Designing a helical minibinder against a bacterial 4Fe-4S ferredoxin domain

The target, a bacterial 4Fe-4S ferredoxin iron-sulfur binding domain-containing protein, presents a site where tyrosine, valine, isoleucine and proline lie among acidic and basic side chains. A binder must cover the nonpolar surface while accommodating the charges around it. All structures here are computed, as is every verdict on whether a change helps or harms binding; nothing is measured.

Target sequence: MSKKRKLMKVYPIEDNCISCRYCEVACTMVHSETQDPIKACKLEGLLPRATVEVKGPVSLSLMCRHCKHPFCLDACISGAITQDESGKVILNEEKCVACWGCVLVCPFGAAHPHLERKHSFKCDICEGRGFPACVEACPNRALIYDFER

Starting binder, 69 residues: QQRRRRRILKRFLKQMINSLEDLINSSSNPEIKSIYSSSKTEAEKLFKEIRYSSNISSTEQKFIILILK

The two are predicted to dock like this:
């Protein structure tokens, strides 16, 4: 079956998450010009694309799931959100017109508004890096990088 | 798992301390220098704490607060 090895994605394992938020720090850092966690936040004004959500004793890291049928693509009025042949959902920040439709419709809360930069942003599976920084930063195997089923 | 957790936190804190020193030295605003200096002092304290803490969860939370402000 040639379709078994399409897209590798990050999957959370909530039983293993210890809410340390290292994934948020790593995610912000690797998407920055400076490659430095404090300069990325303080000088570049970047925000994490992966975020830890806590409900009582349970926590997990949430990021874009690159859905097979993405609601964010359907809601996007400018064509900034597309889906490539592997199923990867791509947000072109330059085409975004800050309507926030994708933020409102994402069932995972994985699309975020950058109010200062006036565009949405989300996980891109660390495009160009080769391996997800959030997986590398997790100390307790609460994130895995694996093929879509 | 405890060793990997401490190693990652140490690496982040060391990078933060170096970056705060750069920010202090490059800023001309005394109020901003004071904020970065205070953050650097706290980061140095947290870096030392990693060695002796049996539960580093408190240290991690303080580290996250320093980054997010």
């Amino acid at each position: 079956m040639s379709k078994k090895r399409k897209l590798m994605k990050v999957y959370p394992i909530e039983d293993n998450c210890i809410s340390c938020r290292y994934c948020e720090v790593a995610c912000t850092m690797v998407h920055s010009e400076t490659q430095d966690p404090i300069k990325a936040c303080k000088l570049e004004g970047l925000l994490p694309r992966a975020t830890v959500e806590v409900k009582g004793p349970v926590s997990l890291s949430l990021m874009c799931r690159h859905c097979k049928h993405p609601f964010c693509l359907d809601a996007c009025i400018s064509g900034a959100i597309t889906q490539d042949e592997s199923g990867k959902v791509i947000l072109n920040e330059e085409k975004c017109v800050a309507c926030w439709g994708c933020v409102l419709v994402c069932p995972f809360g994985a699309a975020h508004p950058h109010l200062e930069r006036k565009h949405s942003f989300k996980c891109d599976i660390c495009e160009g890096r080769g391996f997800p920084a959030c997986v590398e930063a997790c100390p307790n195997r609460a994130l895995i990088y694996d093929f879509e089923r | 798992q405890q060793r990997r957790r401490r190693r990652i936190l140490k690496r982040f804190l060391k990078q933060m301390i170096n970056s705060l020193e750069d920010l202090i030295n490059s800023s001309s605003n005394p109020e901003i220098k004071s904020i970065y200096s205070s953050s650097k002092t706290e980061a140095e304290k947290l870096f030392k704490e990693i060695r002796y803490s049996s539960n580093i969860s408190s240290t991690e939370q303080k580290f996250i607060i320093l980054i997010l402000k």

The starting design meets the target through its first and third helices. Each variant is built on the running best and compared with it. Changes always refer to the binder, and their contact partners belong to the target.

1. The first variant is F12V+E60P. F12 lies against target Y22 and V25, while E60 touches and hydrogen-bonds to Y22. Predicted affinity falls sharply, and the binder cannot be placed reliably. Valine probably covers too little of the patch, and proline may disturb helix 3 as well as removing the hydrogen bond.

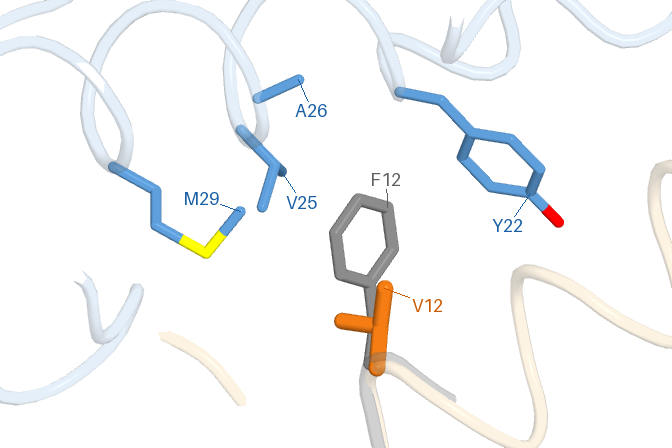
F12V, laid onto the earlier pose near target Y22 and V25, with the old side chain gray, the new one orange and target residues blue. Dashes in these pictures mark polar contacts in a single prediction; the text goes by what most predictions agree on, which may be fewer bonds.

2. R4E+M16E+D22Q+E60Y alters both contact helices. R4 hydrogen-bonds to the target backbone at E136 and C138 and touches P139; M16 rests on I38, D22 grazes K39, and E60 engages Y22. The variant is a much poorer predicted binder, with no dependable pose. A carboxylate against nonpolar I38 is one plausible cost among several.

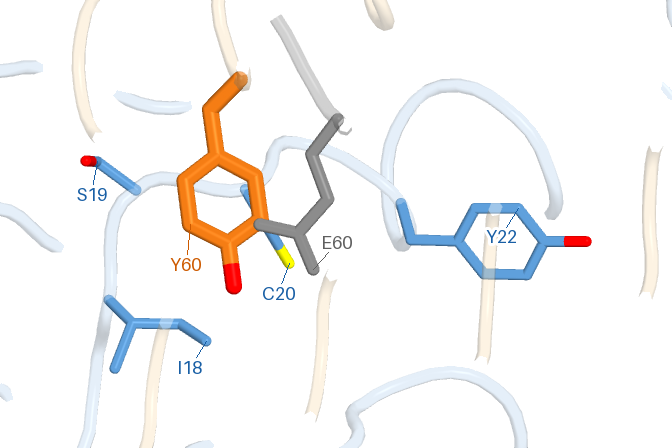
E60Y beside target I18, C20 and Y22.

3. In R4H+R5I+E60L+F63Y, R4 and E60 change alongside R5, which contacts target I18 and P139 and makes a backbone hydrogen bond with Y22, and F63, which touches V25. The modelled interface deteriorates severely, leaving its geometry uncertain. Shorter residues may not span the surface that the arginines cover, and leucine cannot reproduce the E60 hydrogen bond.

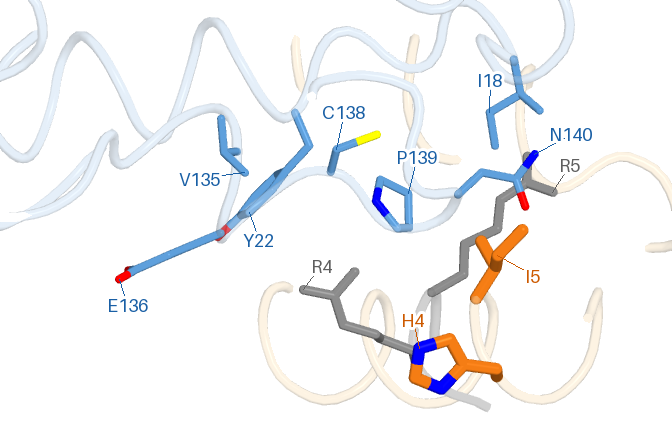
R5I and R4H near target I18, Y22, E136 and P139.

4. Q15F+I56M replaces a glutamine that touches target P37 and hydrogen-bonds to the Q35 backbone, and an isoleucine that only brushes Y22. Predicted affinity is far lower, and no credible complex emerges. Phenylalanine may be too bulky and nonpolar beside this loop, although I56M could contribute.

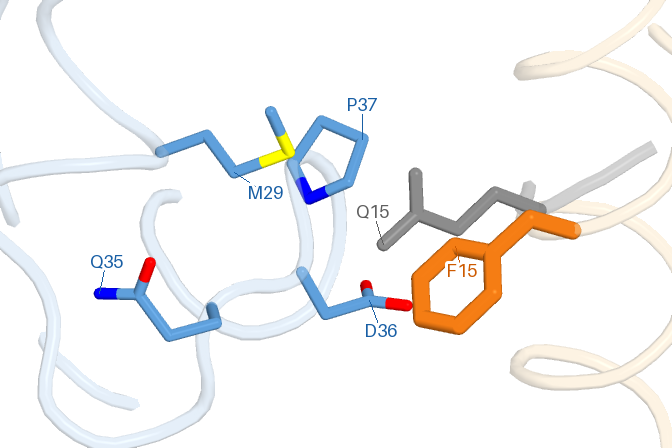
Q15F, superimposed on the earlier pose, near target Q35, D36 and P37.

5. R4V+I64E changes the arginine beside target P139 and the isoleucine lying against target R21. This is expected to be a much weaker binder, and its placement is unresolved. Glutamate might in principle pair with R21, but any such benefit seems not to offset the lost reach and nonpolar contact.

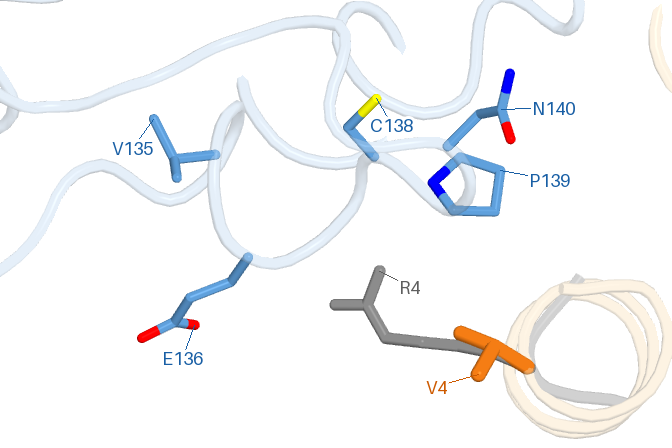
R4V beside target E136, C138 and P139.

6. I8P+E60Y exchanges I8, which sits against target Y22, A137 and P139, and the glutamate bonded to Y22. Predicted affinity drops steeply, without a trustworthy pose. Proline at this contact could distort helix 1, while tyrosine may not fit where glutamate does.

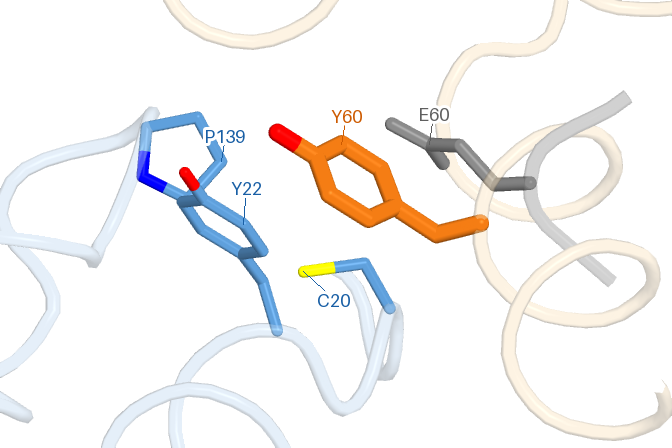
E60Y near target C20, Y22 and P139.

7. L9D+F12L+E60L+I67Q involves L9, F12 and E60, all touching target Y22, and I67, which meets V25 and C41. The result is a far poorer predicted binder with no settled orientation. Putting aspartate and glutamine on nonpolar surface and removing the aromatic ring probably erodes the centre of the interface.

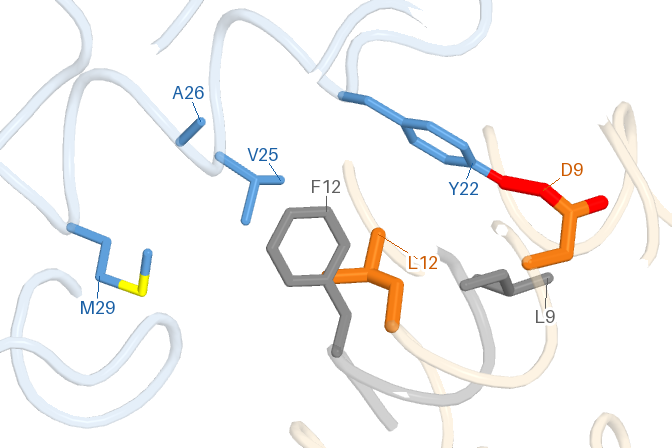
F12L and L9D near target Y22 and V25.

8. L9Q+F12L+L23F+I64F revisits the residues beside target Y22, together with L23, against L43, and I64, against R21. The modelled interface deteriorates greatly and no longer has a reliable structure. Position 12 has now lost its ring in several unfavorable variants, which suggests that the ring matters, though it never changes alone.

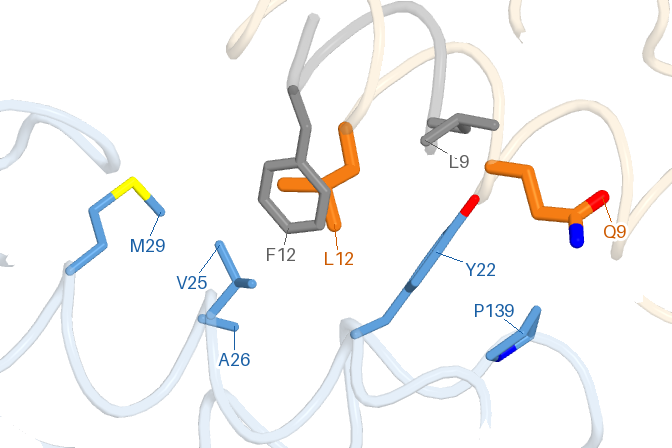
F12L and L9Q with target Y22, V25 and P139.

9. The next variant is F12Y+S54N+L68R. F12 covers target Y22 and V25, loop residue S54 has no consistent partner, and L68 skims R21. Predicted affinity rises greatly, and this becomes the running best. Y12 keeps both contacts and also reaches P37, while R68 forms a salt bridge with target E24 despite the nearby positive charge of R21. N54 remains uninvolved. Binder L20 gains contact with K42 and E60 with C20, whereas Q15 loses its bond to Q35 and F63 leaves V25. Broader aromatic coverage and the new ion pair probably contribute, but their shares cannot be separated.

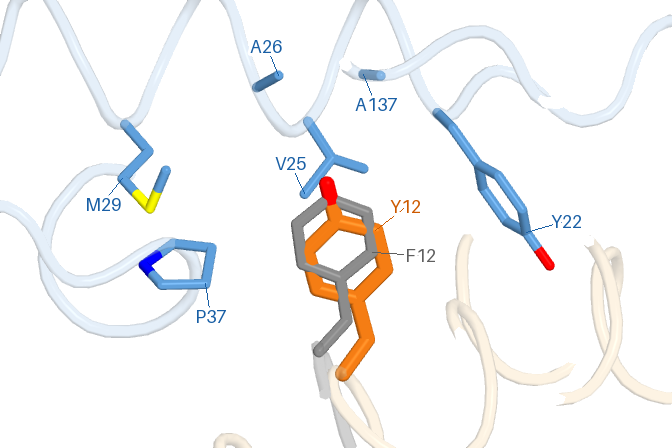
F12Y among target Y22, V25 and P37.

10. S19D+L23K changes a serine that hydrogen-bonds to target D36 and touches I38 and K39, and the leucine against L43. Predicted affinity is much lower. D19 now sits near the like charge of D36, and K23 scarcely reaches L43. Binder L20 also loses K42, I67 loses V25, and the salt bridge from D22 to target K39 disappears. Repulsion in place of a hydrogen bond may be pushing this end of the interface apart.

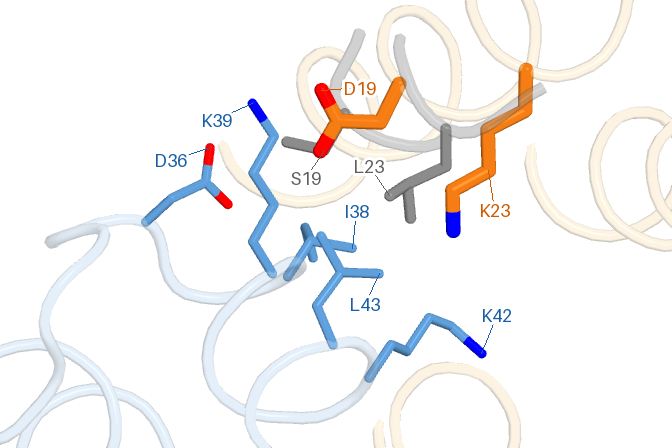
S19D and L23K near target D36, K39 and L43.

11. In Q1E+S19G+D22E+E60Q, Q1 only grazes target P139 and N140, S19 bonds to D36, D22 pairs with K39, and E60 contacts C20 and Y22. The variant is expected to be a far weaker binder, and its pose is unreliable. Glycine removes the hydroxyl and tends to destabilize helices, though the milder changes may also matter.

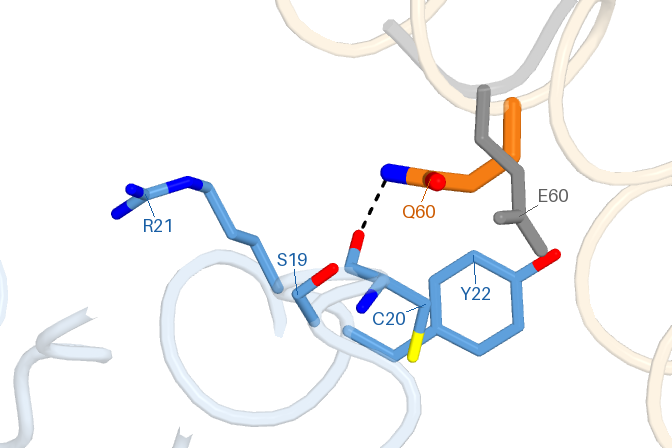
E60Q beside target C20, R21 and Y22.

12. R6Y+E44K changes residues in helices 1 and 2, neither of which touches the target consistently. Predicted affinity rises, and both changes enter the running best. The new side chains also lack steady partners, so the contacts do not explain the gain.

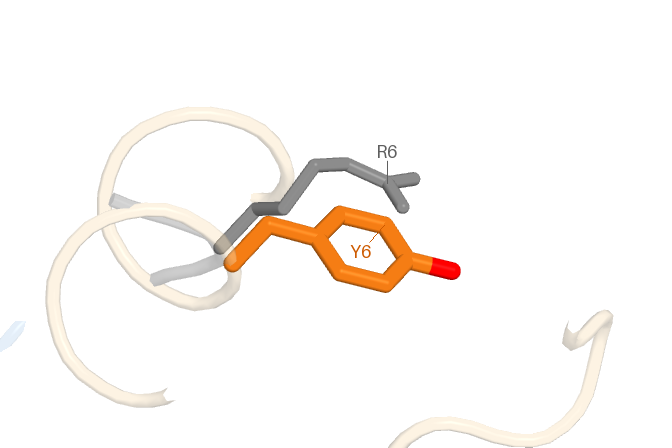
R6Y, with no target residue close enough to be drawn.

13. K10S+R11P+T59L+I67L combines three positions without regular target contact and I67, which now lies against target V25 and I38. The modelled interface improves, making this the running best. L67 retains those partners and adds C41, and binder Q15 gains I38; the other new residues stay out of contact. Leucine may fit this nonpolar patch better, though its effect is not isolated. R4 loses its hydrogen bonds to the target backbone, so these appear dispensable, and proline is tolerated at this noncontacting position.

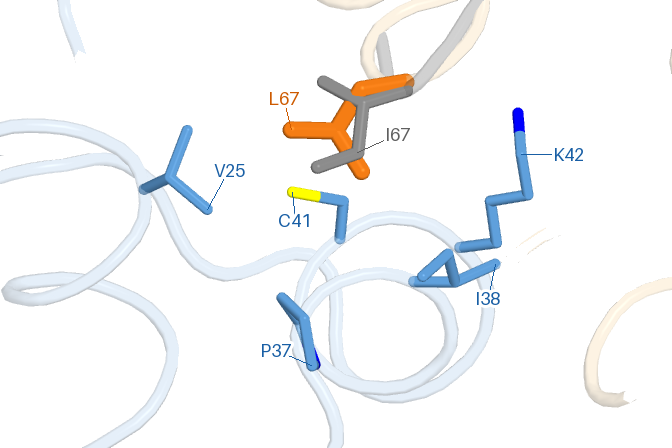
I67L among target V25, I38 and C41.

14. R5I+D22R replaces the arginine beside target I18, Y22 and P139 and the aspartate paired with target K39. Predicted affinity falls heavily, and the complex is poorly defined. Arginine facing K39 would turn attraction into repulsion, but R5I also appears in unfavorable variant 3 and may share the blame.

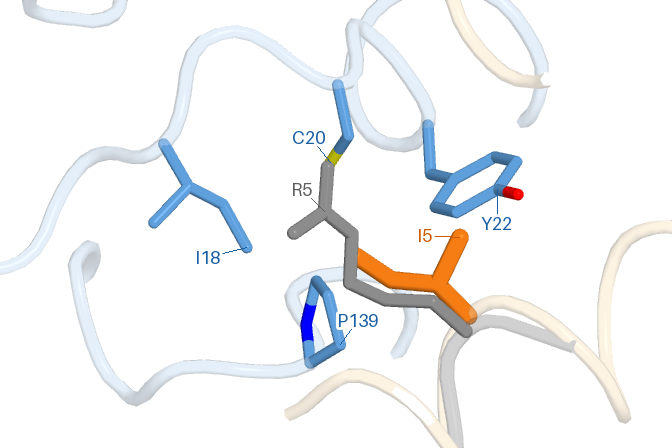
R5I, placed on the earlier pose, near target I18, Y22 and P139.

15. Q15N+S19I+R68K alters Q15 and S19, both now hydrogen-bonded to target D36, and R68, the partner of target E24. This is a much poorer predicted binder, lacking a dependable pose. Asparagine may fall short of D36 and isoleucine cannot bond to it, while lysine keeps the charge of R68 but not its geometry.

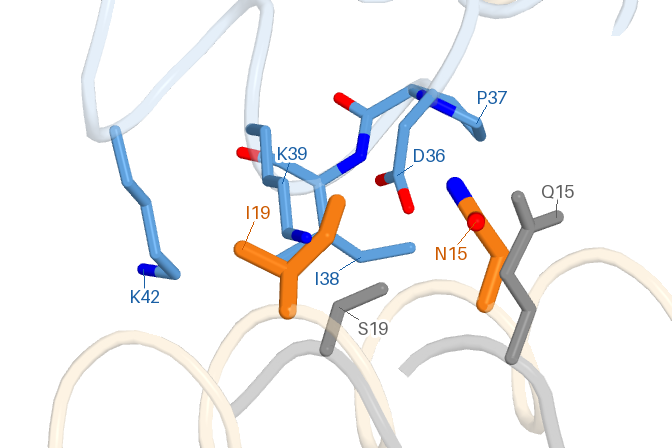
Q15N and S19I, overlaid on the earlier pose, near target D36, I38 and K39.

16. M16L+L20I+L59I exchanges nonpolar residues: M16 touches target I38, L20 touches I38 and K42, and L59 has no steady partner. Predicted affinity is far lower. L16 still meets I38, but I20 loses it and only brushes K42. Binder S19 loses K39, although L9 gains Y22. Branching nearer the backbone at position 20 may spoil the fit, suggesting that shape matters as well as hydrophobicity.

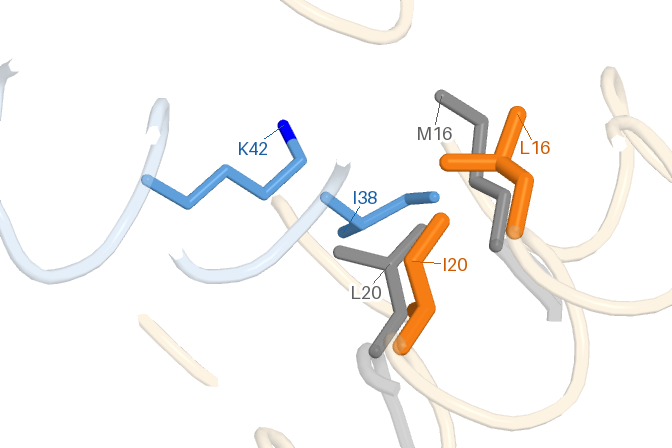
L20I and M16L beside target I38 and K42.

17. Y12K+Q15N+E60Q changes the ring over target Y22, V25 and P37, the glutamine bonded to D36, and the glutamate bonded to Y22. The modelled interface deteriorates drastically, and the binder's position becomes uncertain. Lysine is probably a poor substitute on this nonpolar patch, and both accompanying changes have appeared in unfavorable variants before.

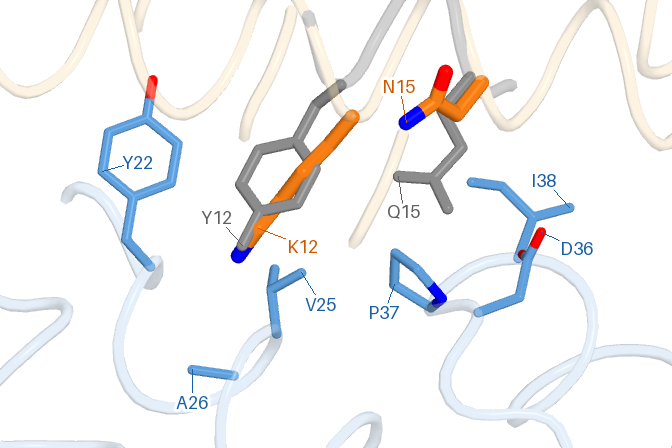
Y12K and Q15N, laid onto the earlier pose, near target Y22, V25, D36 and P37.

18. In Q1N+S19A+L66F, Q1 lightly touches target N140, S19 bonds to D36, and L66 makes a backbone hydrogen bond with K42. Predicted affinity falls a long way, with no reliable pose. Alanine suits helices, so the missing hydroxyl is a likelier cost at position 19, although the larger residue at 66 could also interfere.

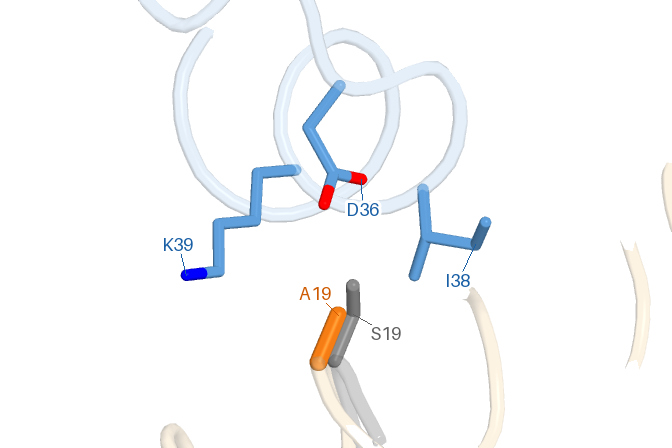
S19A, superimposed on the earlier pose, near target D36, I38 and K39.

The best design overall is variant 13, which carries R6Y+K10S+R11P+F12Y+E44K+S54N+T59L+I67L+L68R relative to the start. Its interface is modelled with confidence, and its predicted affinity is far higher than that of the starting design.

Final sequence: QQRRRYRILSPYLKQMINSLEDLINSSSNPEIKSIYSSSKTEAKKLFKEIRYSNNISSLEQKFIILLRK

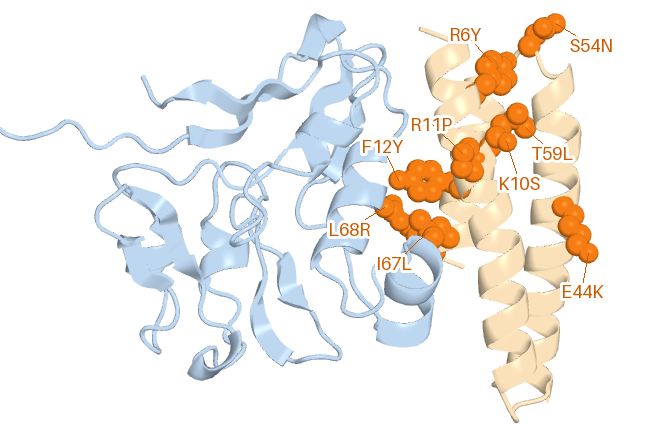
The final complex, with the target pale blue, the binder pale orange and side chains that differ from the start as orange spheres.

Because every variant combines changes, preferences at single positions remain inferences. The predictions favor a nonpolar centre, with an aromatic ring, preferably tyrosine, at binder position 12 over target Y22, V25 and P37. Around it, binder I8 meets Y22, M16 and L20 cover I38, L23 meets L43, I64 lies along R21, and L67 sits against V25, I38 and C41. The long side chains of binder R4 and R5 extend the contact to target P139.

Around this centre, the predictions favor matched polar partners: binder Q15 and S19 for target D36, binder E60 for target Y22, binder D22 for target K39, and binder R68 for target E24. They disfavor charged or strongly polar residues on the nonpolar patches, like charges facing D36 or K39, and proline at the helical contact positions 8 and 60. Even conservative replacements warrant caution, especially at positions 15, 19, 20 and 60, where every variant carrying a change is a much poorer predicted binder.